Nanobody mutants against a Dyadobacter Hpt domain-containing protein

The target is an Hpt domain-containing protein from Dyadobacter: MDLTFLRNLMNGDERLVSNFVRIFREQAPKQIEEIQEALANEDWENFSNLVHSLKTQFAYLGLTDLSEQMKIMEFEVDNGDKNLLKPLLEHFHKEFRILSEKELQ

The starting nanobody, numbered sequentially like the target, is: QVQLVETGGGLVQPGGSLRLSCTASGFTIGDYFMNWVRQAPGKGLEWLSLIVGVVNLTSYADSVKGRFTISRDNAKNTLYLQMNSLQPDDTAVYFCARMDYDPDDTSGPLSYHWGQGTQVTVSS

Predicted starting complex, target first:
């Protein structure tokens, strides 16, 4: 996690940076479970909205690989091959689990 | 084309209230840090408030904290500023502003897209 960008956007307000990170730690795991549920229910609109939100959150935190994975899934659900979403999401879960063990404790 | 249009300004008596609106086009306001800024006659720009849409986090300048409230309506792609307990020194042109950043390039300098502003005049 690299907070340099977020600090710049928040004009060095460390309380705001800390609050953003706290909310992300609470919100992101719930959104990821909702993505899994949206895939299972073929709720493509909700899937798209959730990956879009996480793409932006990961970008703010300098988690560029995870953000790029959300961007790919957003494209596939909106414009591409929905059969790719399950393997893409499985790959994402493996990498997010590593992040969660290091950064979300 | 990125556009921001402020409305809702006007003349109000001291102690009164106004709600400003900023309608955005060409982008989704929830994806960006959105700001309110004002410029009083003959003065520089004064930052007032910020909202971070993806986590619904807000911040205020000390001069307006407790009196002003920033909010948004994503369905209308519109940012709001509720202004209460207005005083004559709140007289200014009020602007909404989008922080311009590239989520794929986080090391670049910050810039802003500005609306044209709306006049607020607080006078007896």
């Amino acid at each position: 996690m690299d907070l340099t960008f977020l600090r710049n956007l928040m004009n060095g307000d460390e309380r705001l940076v800390s609050n953003f990170v706290r909310i992300f730690r609470e919100q992101a795991p719930k959104q990821i479970e909702e993505i899994q549920e949206a895939l299972a229910n073929e709720d493509w609109e909700n899937f798209s909205n959730l990956v879009h939100s996480l793409k932006t959150q990961f970008a703010y935190l300098g988690l560029t690989d995870l953000s790029e994975q959300m961007k790919i899934m957003e494209f596939e659900v909106d414009n591409g091959d929905k059969n790719l979403l399950k393997p893409l999401l499985e790959h994402f879960h493996k990498e997010f689990r590593i992040l969660s063990e290091k950064e979300l404790q | 084309q990125v556009q921001l249009v402020e409305t809702g300004g006007g003349l109000v008596q001291p102690g009164g209230s106004l709600r400003l609106s900023c309608t955005a086009s060409g982008f989704t306001i929830g994806d960006y840090f959105m700001n309110w800024v004002r410029q009083a006659p003959g003065k520089g720009l004064e930052w007032l408030s910020l909202i971070v849409g993806v986590v619904n986090l807000t911040s205020y300048a000390d001069s307006v904290k407790g009196r002003f409230t920033i909010s948004r309506d994503n369905a209308k792609n519109t940012l709001y500023l509720q202004m209460n307990s207005l005083q004559p020194d709140d007289t200014a042109v009020y602007f909404c502003a989008r922080m311009d950043y590239d989520p794929d390039d986080t090391s670049g300098p910050l810039s802003y897209h500005w609306g044209q502003g709306t006049q607020v005049t607080v006078s007896s």

Every structure and binding outcome described here is a computed prediction rather than a measurement.

Mutant 1 carries L110I in the binder's CDR3, where leucine rests against the target's N8 and L9. What does moving the side chain's branch point do?

Result: Predicted affinity increases, and this mutant becomes the incumbent, the best design so far, on which further mutations are made. I110 touches the same two residues, so the gain may reflect a better fit against their helix.

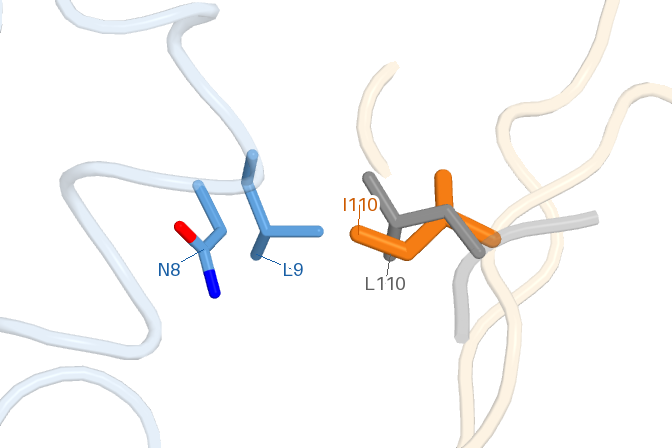
L110I beside target N8 and L9, with the old side chain gray, the new one orange and target residues blue. Only one of the repeated predictions is pictured each time, with dashes for its possible hydrogen bonds; the text follows the consensus of the predictions, so the two can differ.

Mutant 2 makes D102I in CDR3, replacing an aspartate that has no stable contact with the target. Does it matter what sits here?

Result: The mutant scores far below the incumbent. I102 does not engage the target either, and binder T106 loses its contact with target F5. The aspartate may help shape the loop that positions its neighbours.

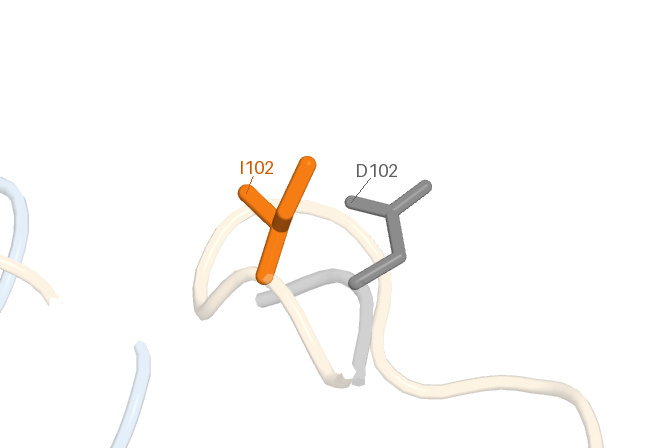
D102I, with no target residue near enough to be shown.

Binder T106 lies against target F5. How does mutant 3, T106W, fare with a large aromatic ring in that place?

Result: Predicted affinity decreases. W106 keeps F5 and also reaches target G62, but accommodating its bulk probably costs more than the added contact returns.

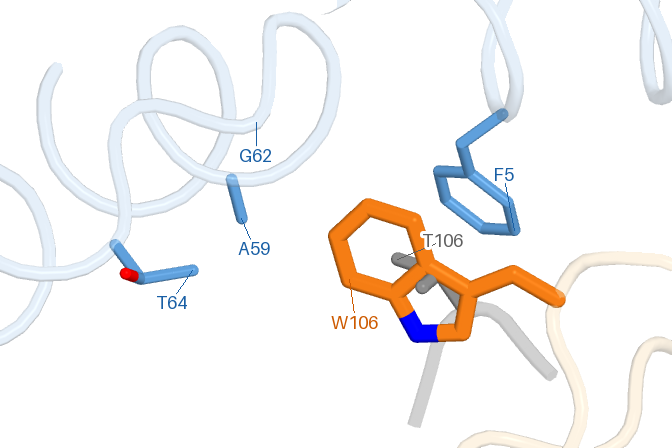
T106W with target F5, A59, G62 and T64.

Mutant 4 combines Y32W and F33M in CDR1. Y32 only grazes target Y60, while F33 sits against target L9, M10 and Y60. What follows from changing both?

Result: The pair is expected to reduce affinity greatly. M33 retains L9 and M10, but neither new residue holds Y60. Losing the phenylalanine ring is a plausible cause, although the two mutations are not separated.

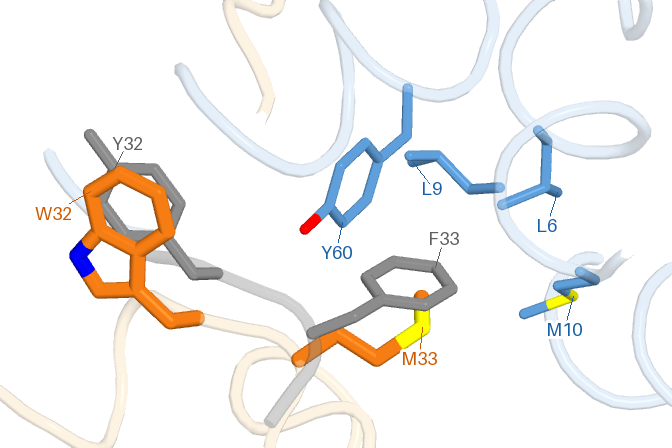
Y32W and F33M with target L6, L9, M10 and Y60.

In CDR3, binder M99 touches target L9. What happens when mutant 5 introduces M99H?

Result: It scores below the incumbent. H99 still meets L9, but a rigid, polar ring is probably a poorer partner for leucine than flexible, nonpolar methionine.

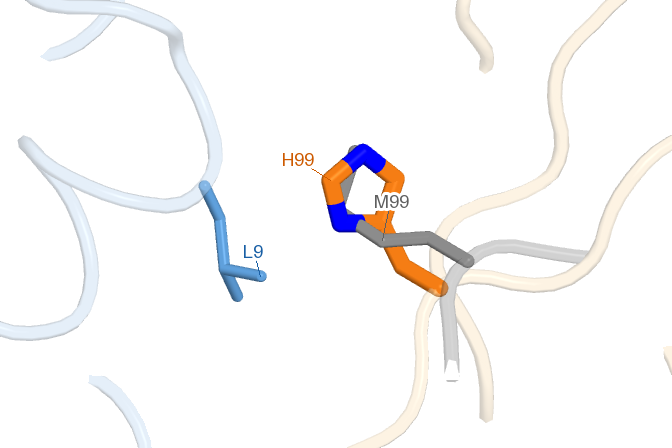
M99H beside target L9.

Mutant 6 carries Y32V alone. What is the effect of shrinking the binder tyrosine that skims target Y60?

Result: Predicted affinity is essentially unchanged, and the incumbent stays. V32 has similarly marginal contact with Y60. Binder K65 is no longer near the like-charged target R15, but this brings no evident net benefit.

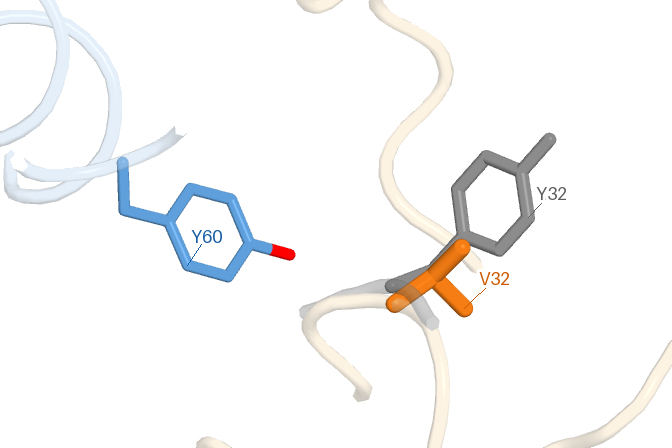
Y32V beside target Y60.

Mutant 7 pairs L50V with V52Y in CDR2, where L50 lightly brushes target L16 and V52 presses against target F20. How does one smaller and one larger side chain work out?

Result: Predicted affinity decreases sharply. The nanobody can no longer be placed reliably on the target, so its new contacts are unknown. Tyrosine may be too large for the space beside F20, though L50V could also contribute.

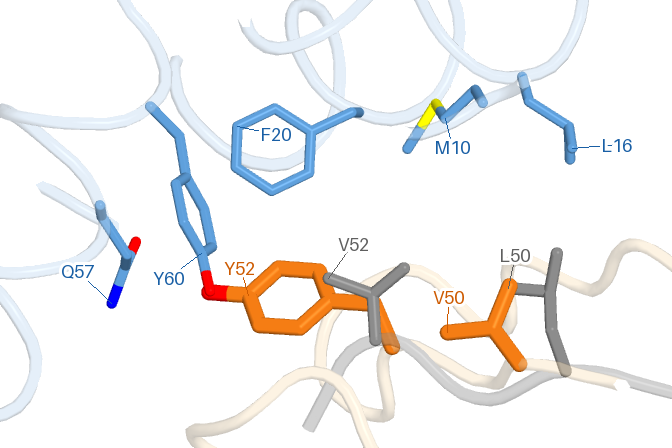
L50V and V52Y with target M10, L16, F20, Q57 and Y60.

Binder L57, in CDR2, lies along target L16, N19, F20 and I23. What does the change of isomer in mutant 8, L57I, do here?

Result: This mutant scores far below the incumbent and has no dependable modelled binding position. Branching next to the backbone may spoil the fit along this helix. The exchange favored at binder position 110 does not transfer to this site.

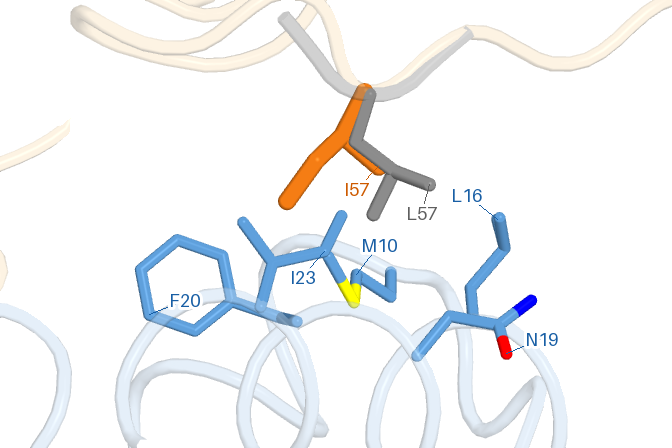
L57I, overlaid on the incumbent's pose, with target M10, L16, N19, F20 and I23.

Mutant 9 joins V52Y to V54S. Binder V52 contacts target F20, while V54 touches target T56, Q57 and Y60 and has a backbone hydrogen bond to Q27. How does this combination compare?

Result: It is expected to reduce affinity substantially, and the modelled complex is too uncertain to give contacts. Both mutants containing V52Y behave alike, which casts suspicion on the tyrosine, but neither tests it alone.

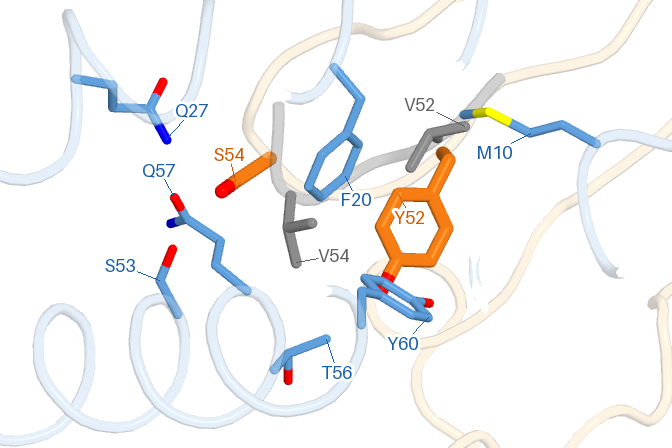
V52Y and V54S, overlaid on the incumbent's pose, with target residues including F20, Q27, T56, Q57 and Y60.

Mutant 10 carries D31S and V55I. Binder D31 rests on target H52, hydrogen-bonds to it, and has a backbone hydrogen bond to target Y60. Binder V55 meets target F20, I23 and Q57. What do the two mutations do together?

Result: Predicted affinity decreases steeply, and no trustworthy arrangement of the complex emerges. A weakened bond to H52 or crowding near F20 could be responsible, and this mutant cannot distinguish them.

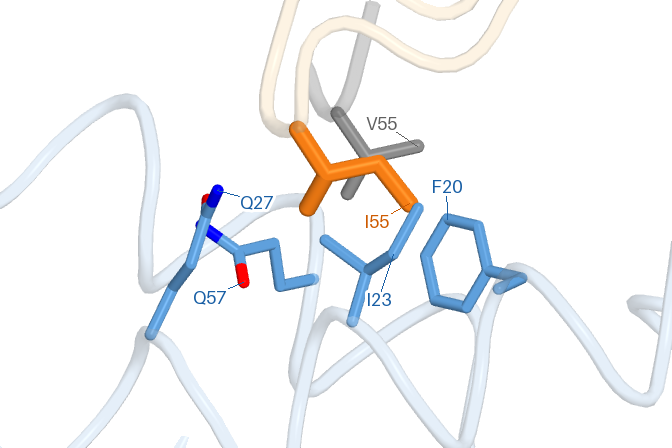
V55I with target F20, I23, Q27 and Q57.

Mutant 11 combines V54H in CDR2 with P103L in CDR3. V54 lies against target T56, Q57 and Y60, with its backbone bond to Q27, whereas P103 makes no lasting target contact. What is the outcome?

Result: The pair is expected to enhance affinity, and both mutations join L110I in the incumbent. H54 keeps Q27, T56 and Q57, gives up Y60, and now touches and hydrogen-bonds to target S53. L103 settles against target F5, T56, A59 and Y60. Elsewhere, binder L50 closes onto target L16, binder L57 leaves target N19, and binder K65 is no longer near target R15. Histidine plausibly suits the polar patch and leucine the largely nonpolar one, but neither can be credited individually.

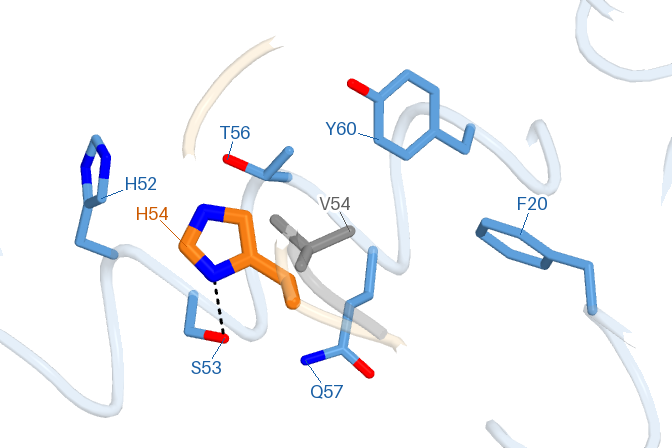
V54H with target F20, H52, S53, T56, Q57 and Y60.

Mutant 12, T106S, removes a methyl group from the binder threonine that touches target F5. How does the smaller residue do?

Result: It scores below the incumbent. S106 still reaches F5, while binder H54 loses target Q57 and binder L57 regains target N19. Since tryptophan also lowers predicted affinity here, threonine's compact, branched shape seems to suit the site.

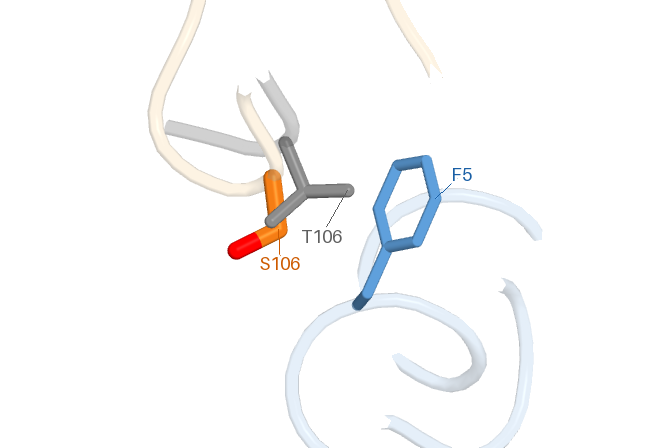
T106S beside target F5.

Mutant 13 applies Y32V to the present incumbent, in which binder Y32 still only skims target Y60. What does the mutation do in this background?

Result: Predicted affinity decreases. V32 also skims Y60, so the contacts do not explain the loss. A mutation that is neutral in one design need not be neutral in a close relative.

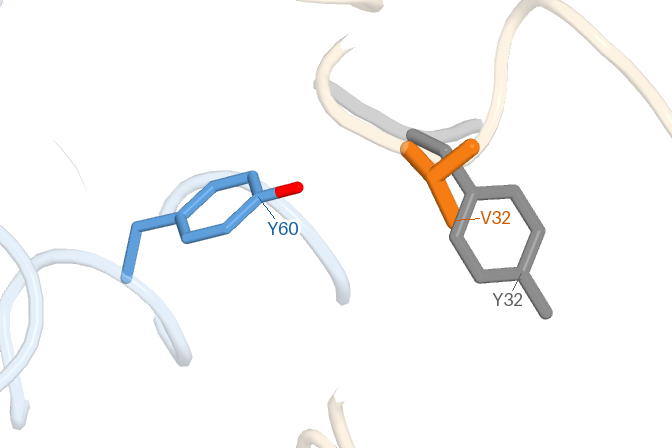
Y32V next to target Y60.

Binder F33 sits against target L9, M10 and Y60. What comes of enlarging its ring with F33W in mutant 14?

Result: The mutation is expected to reduce affinity. W33 adds target L6 and a hydrogen bond to Y60, and binder L57 regains target N19. However, binder D31 loses its packing against target H52 and its backbone bond to Y60, and binder L50 parts from target L16. The larger ring appears to gain contacts by displacing other parts of the interface.

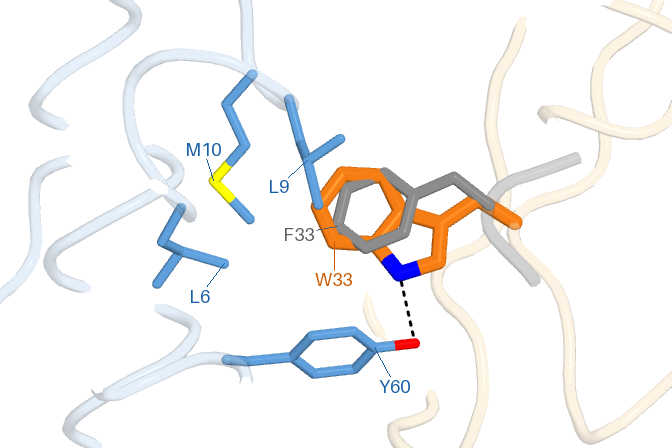
F33W with target L6, L9, M10 and Y60.

Mutant 15 makes L103Y, at the binder leucine lying among target F5, T56, A59 and Y60. How does an aromatic residue compare?

Result: It scores far below the incumbent, and its placement on the target becomes uncertain. A site that accepts proline or leucine may lack room for tyrosine's long, rigid side chain and polar tip.

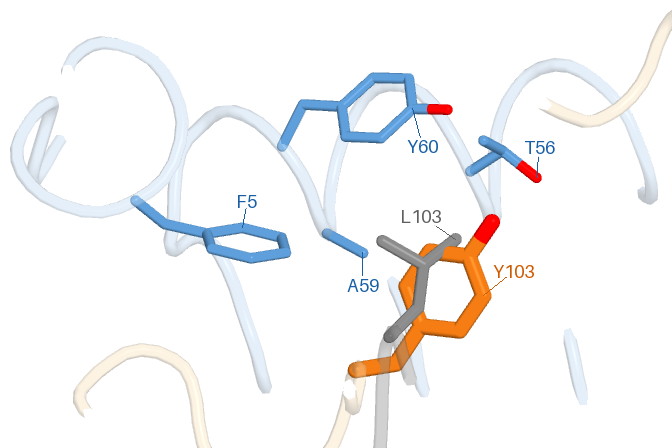
L103Y with target F5, T56, A59 and Y60.

In CDR2, binder S59 touches target L16. What happens when mutant 16, S59V, gives that leucine a nonpolar partner?

Result: Predicted affinity decreases. V59 keeps the contact, but binder L50 and L57 both lose theirs with L16. The branched valine may hold the target leucine away from these other partners.

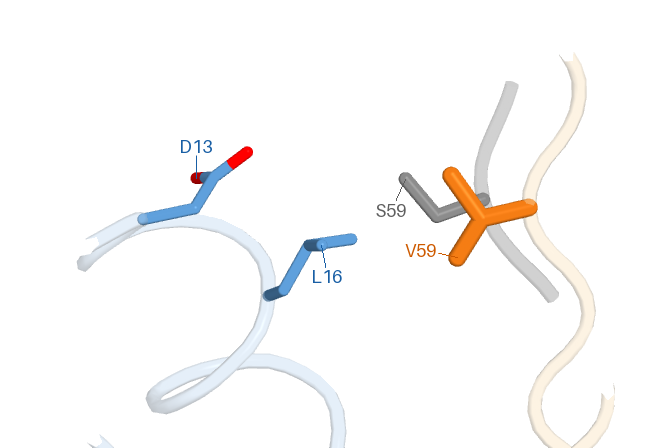
S59V with target D13 and L16.

Binder Y101 nestles against target F5, L9 and Y60 and hydrogen-bonds to Y60. What is the effect of removing its hydroxyl in mutant 17, Y101F?

Result: A large reduction in affinity is expected. F101 preserves all three packing contacts, and binder L57 regains target N19, but the hydrogen bond is gone. That bond probably anchors the ring within this otherwise nonpolar cluster.

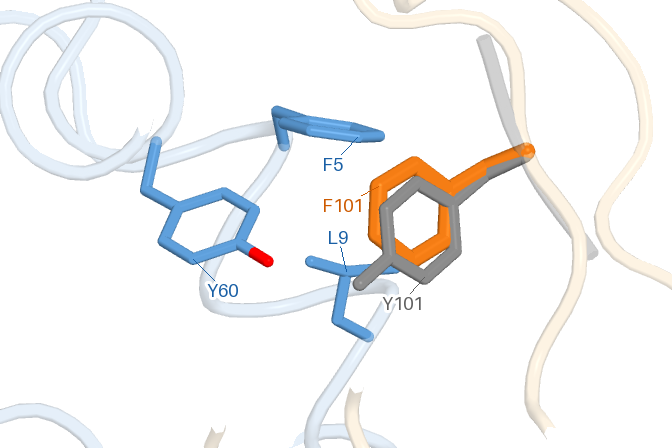
Y101F with target F5, L9 and Y60.

Mutant 18 introduces G30D in CDR1, where glycine has no persistent contact with the target. What does an acidic side chain do there?

Result: The mutant scores above the incumbent and replaces it. D30 makes no persistent contact either, so the contacts offer no explanation. One possibility is that replacing flexible glycine steadies the loop carrying binder D31 and F33.

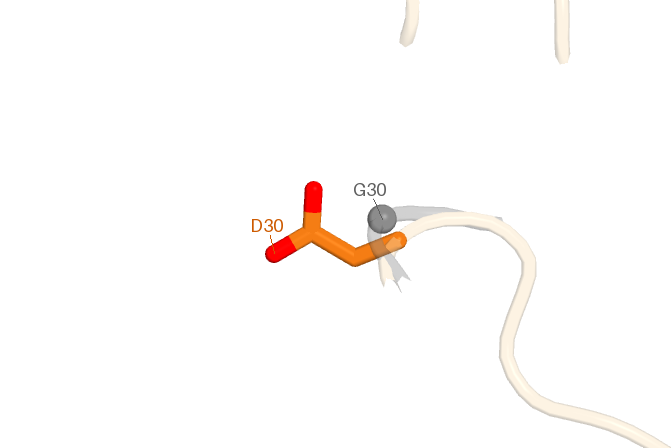
G30D, with no target residue near enough to be shown.

Binder L57 now rests on target L16, F20 and I23. How does a polar amide fare there in mutant 19, L57Q?

Result: Predicted affinity decreases greatly. Q57 hydrogen-bonds to the target backbone at L16 and F20 and touches N19, F20 and I23, but neither it nor binder L50 packs against L16. Binder D31 also loses its packing with target H52, and binder D104 its salt bridge to target K71. The new bonds apparently cannot replace leucine's nonpolar fit.

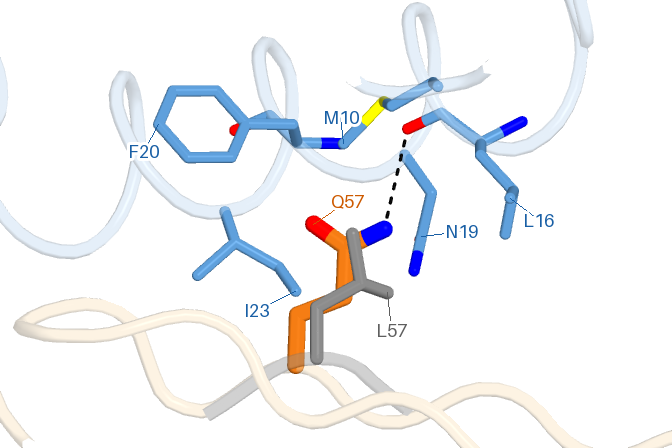
L57Q with target M10, L16, N19, F20 and I23.

The best design overall is mutant 18, carrying G30D, V54H, P103L and L110I. It scores far above the starting nanobody, and its interface is predicted with confidence. Its sequence is: QVQLVETGGGLVQPGGSLRLSCTASGFTIDDYFMNWVRQAPGKGLEWLSLIVGHVNLTSYADSVKGRFTISRDNAKNTLYLQMNSLQPDDTAVYFCARMDYDLDDTSGPISYHWGQGTQVTVSS

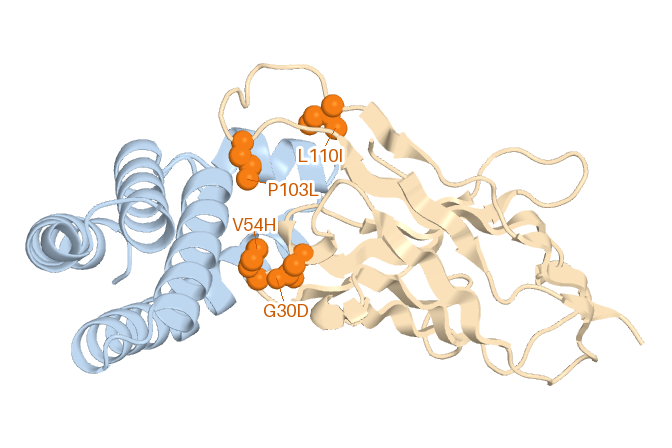
The whole final complex, with the target pale blue, the binder pale orange and side chains that differ from the start as orange spheres.

The predictions favor a binder that covers this target's nonpolar helical surfaces with closely fitted side chains. Around target F5, L9, M10 and Y60, that means phenylalanine at binder position 33, methionine at 99, tyrosine at 101, threonine at 106 and isoleucine at 110. Along target L16, F20 and I23, it means leucine at binder position 57 and a small serine at 59. The favored design also retains L50, V52 and V55, although these are only varied in double mutants.

The favored polar groups have specific partners: binder Y101 with target Y60, binder D31 with target H52, binder H54 with target S53, and binder D104 with target K71. The evidence is clearest for the Y101 hydroxyl, while histidine at 54 and leucine at 103 are supported as a pair. Aspartates at binder positions 30 and 102 are preferred even without stable target contacts.

The predictions argue against tryptophan at binder positions 33 and 106, tyrosine at 103 and probably 52, and valine at 59 or, in the improved background, 32. They also disfavor polar replacements at 57 and 99, and even the modest mutations L57I, Y101F and T106S. On this target, they favor added contacts that leave the central packing and hydrogen bonds in place.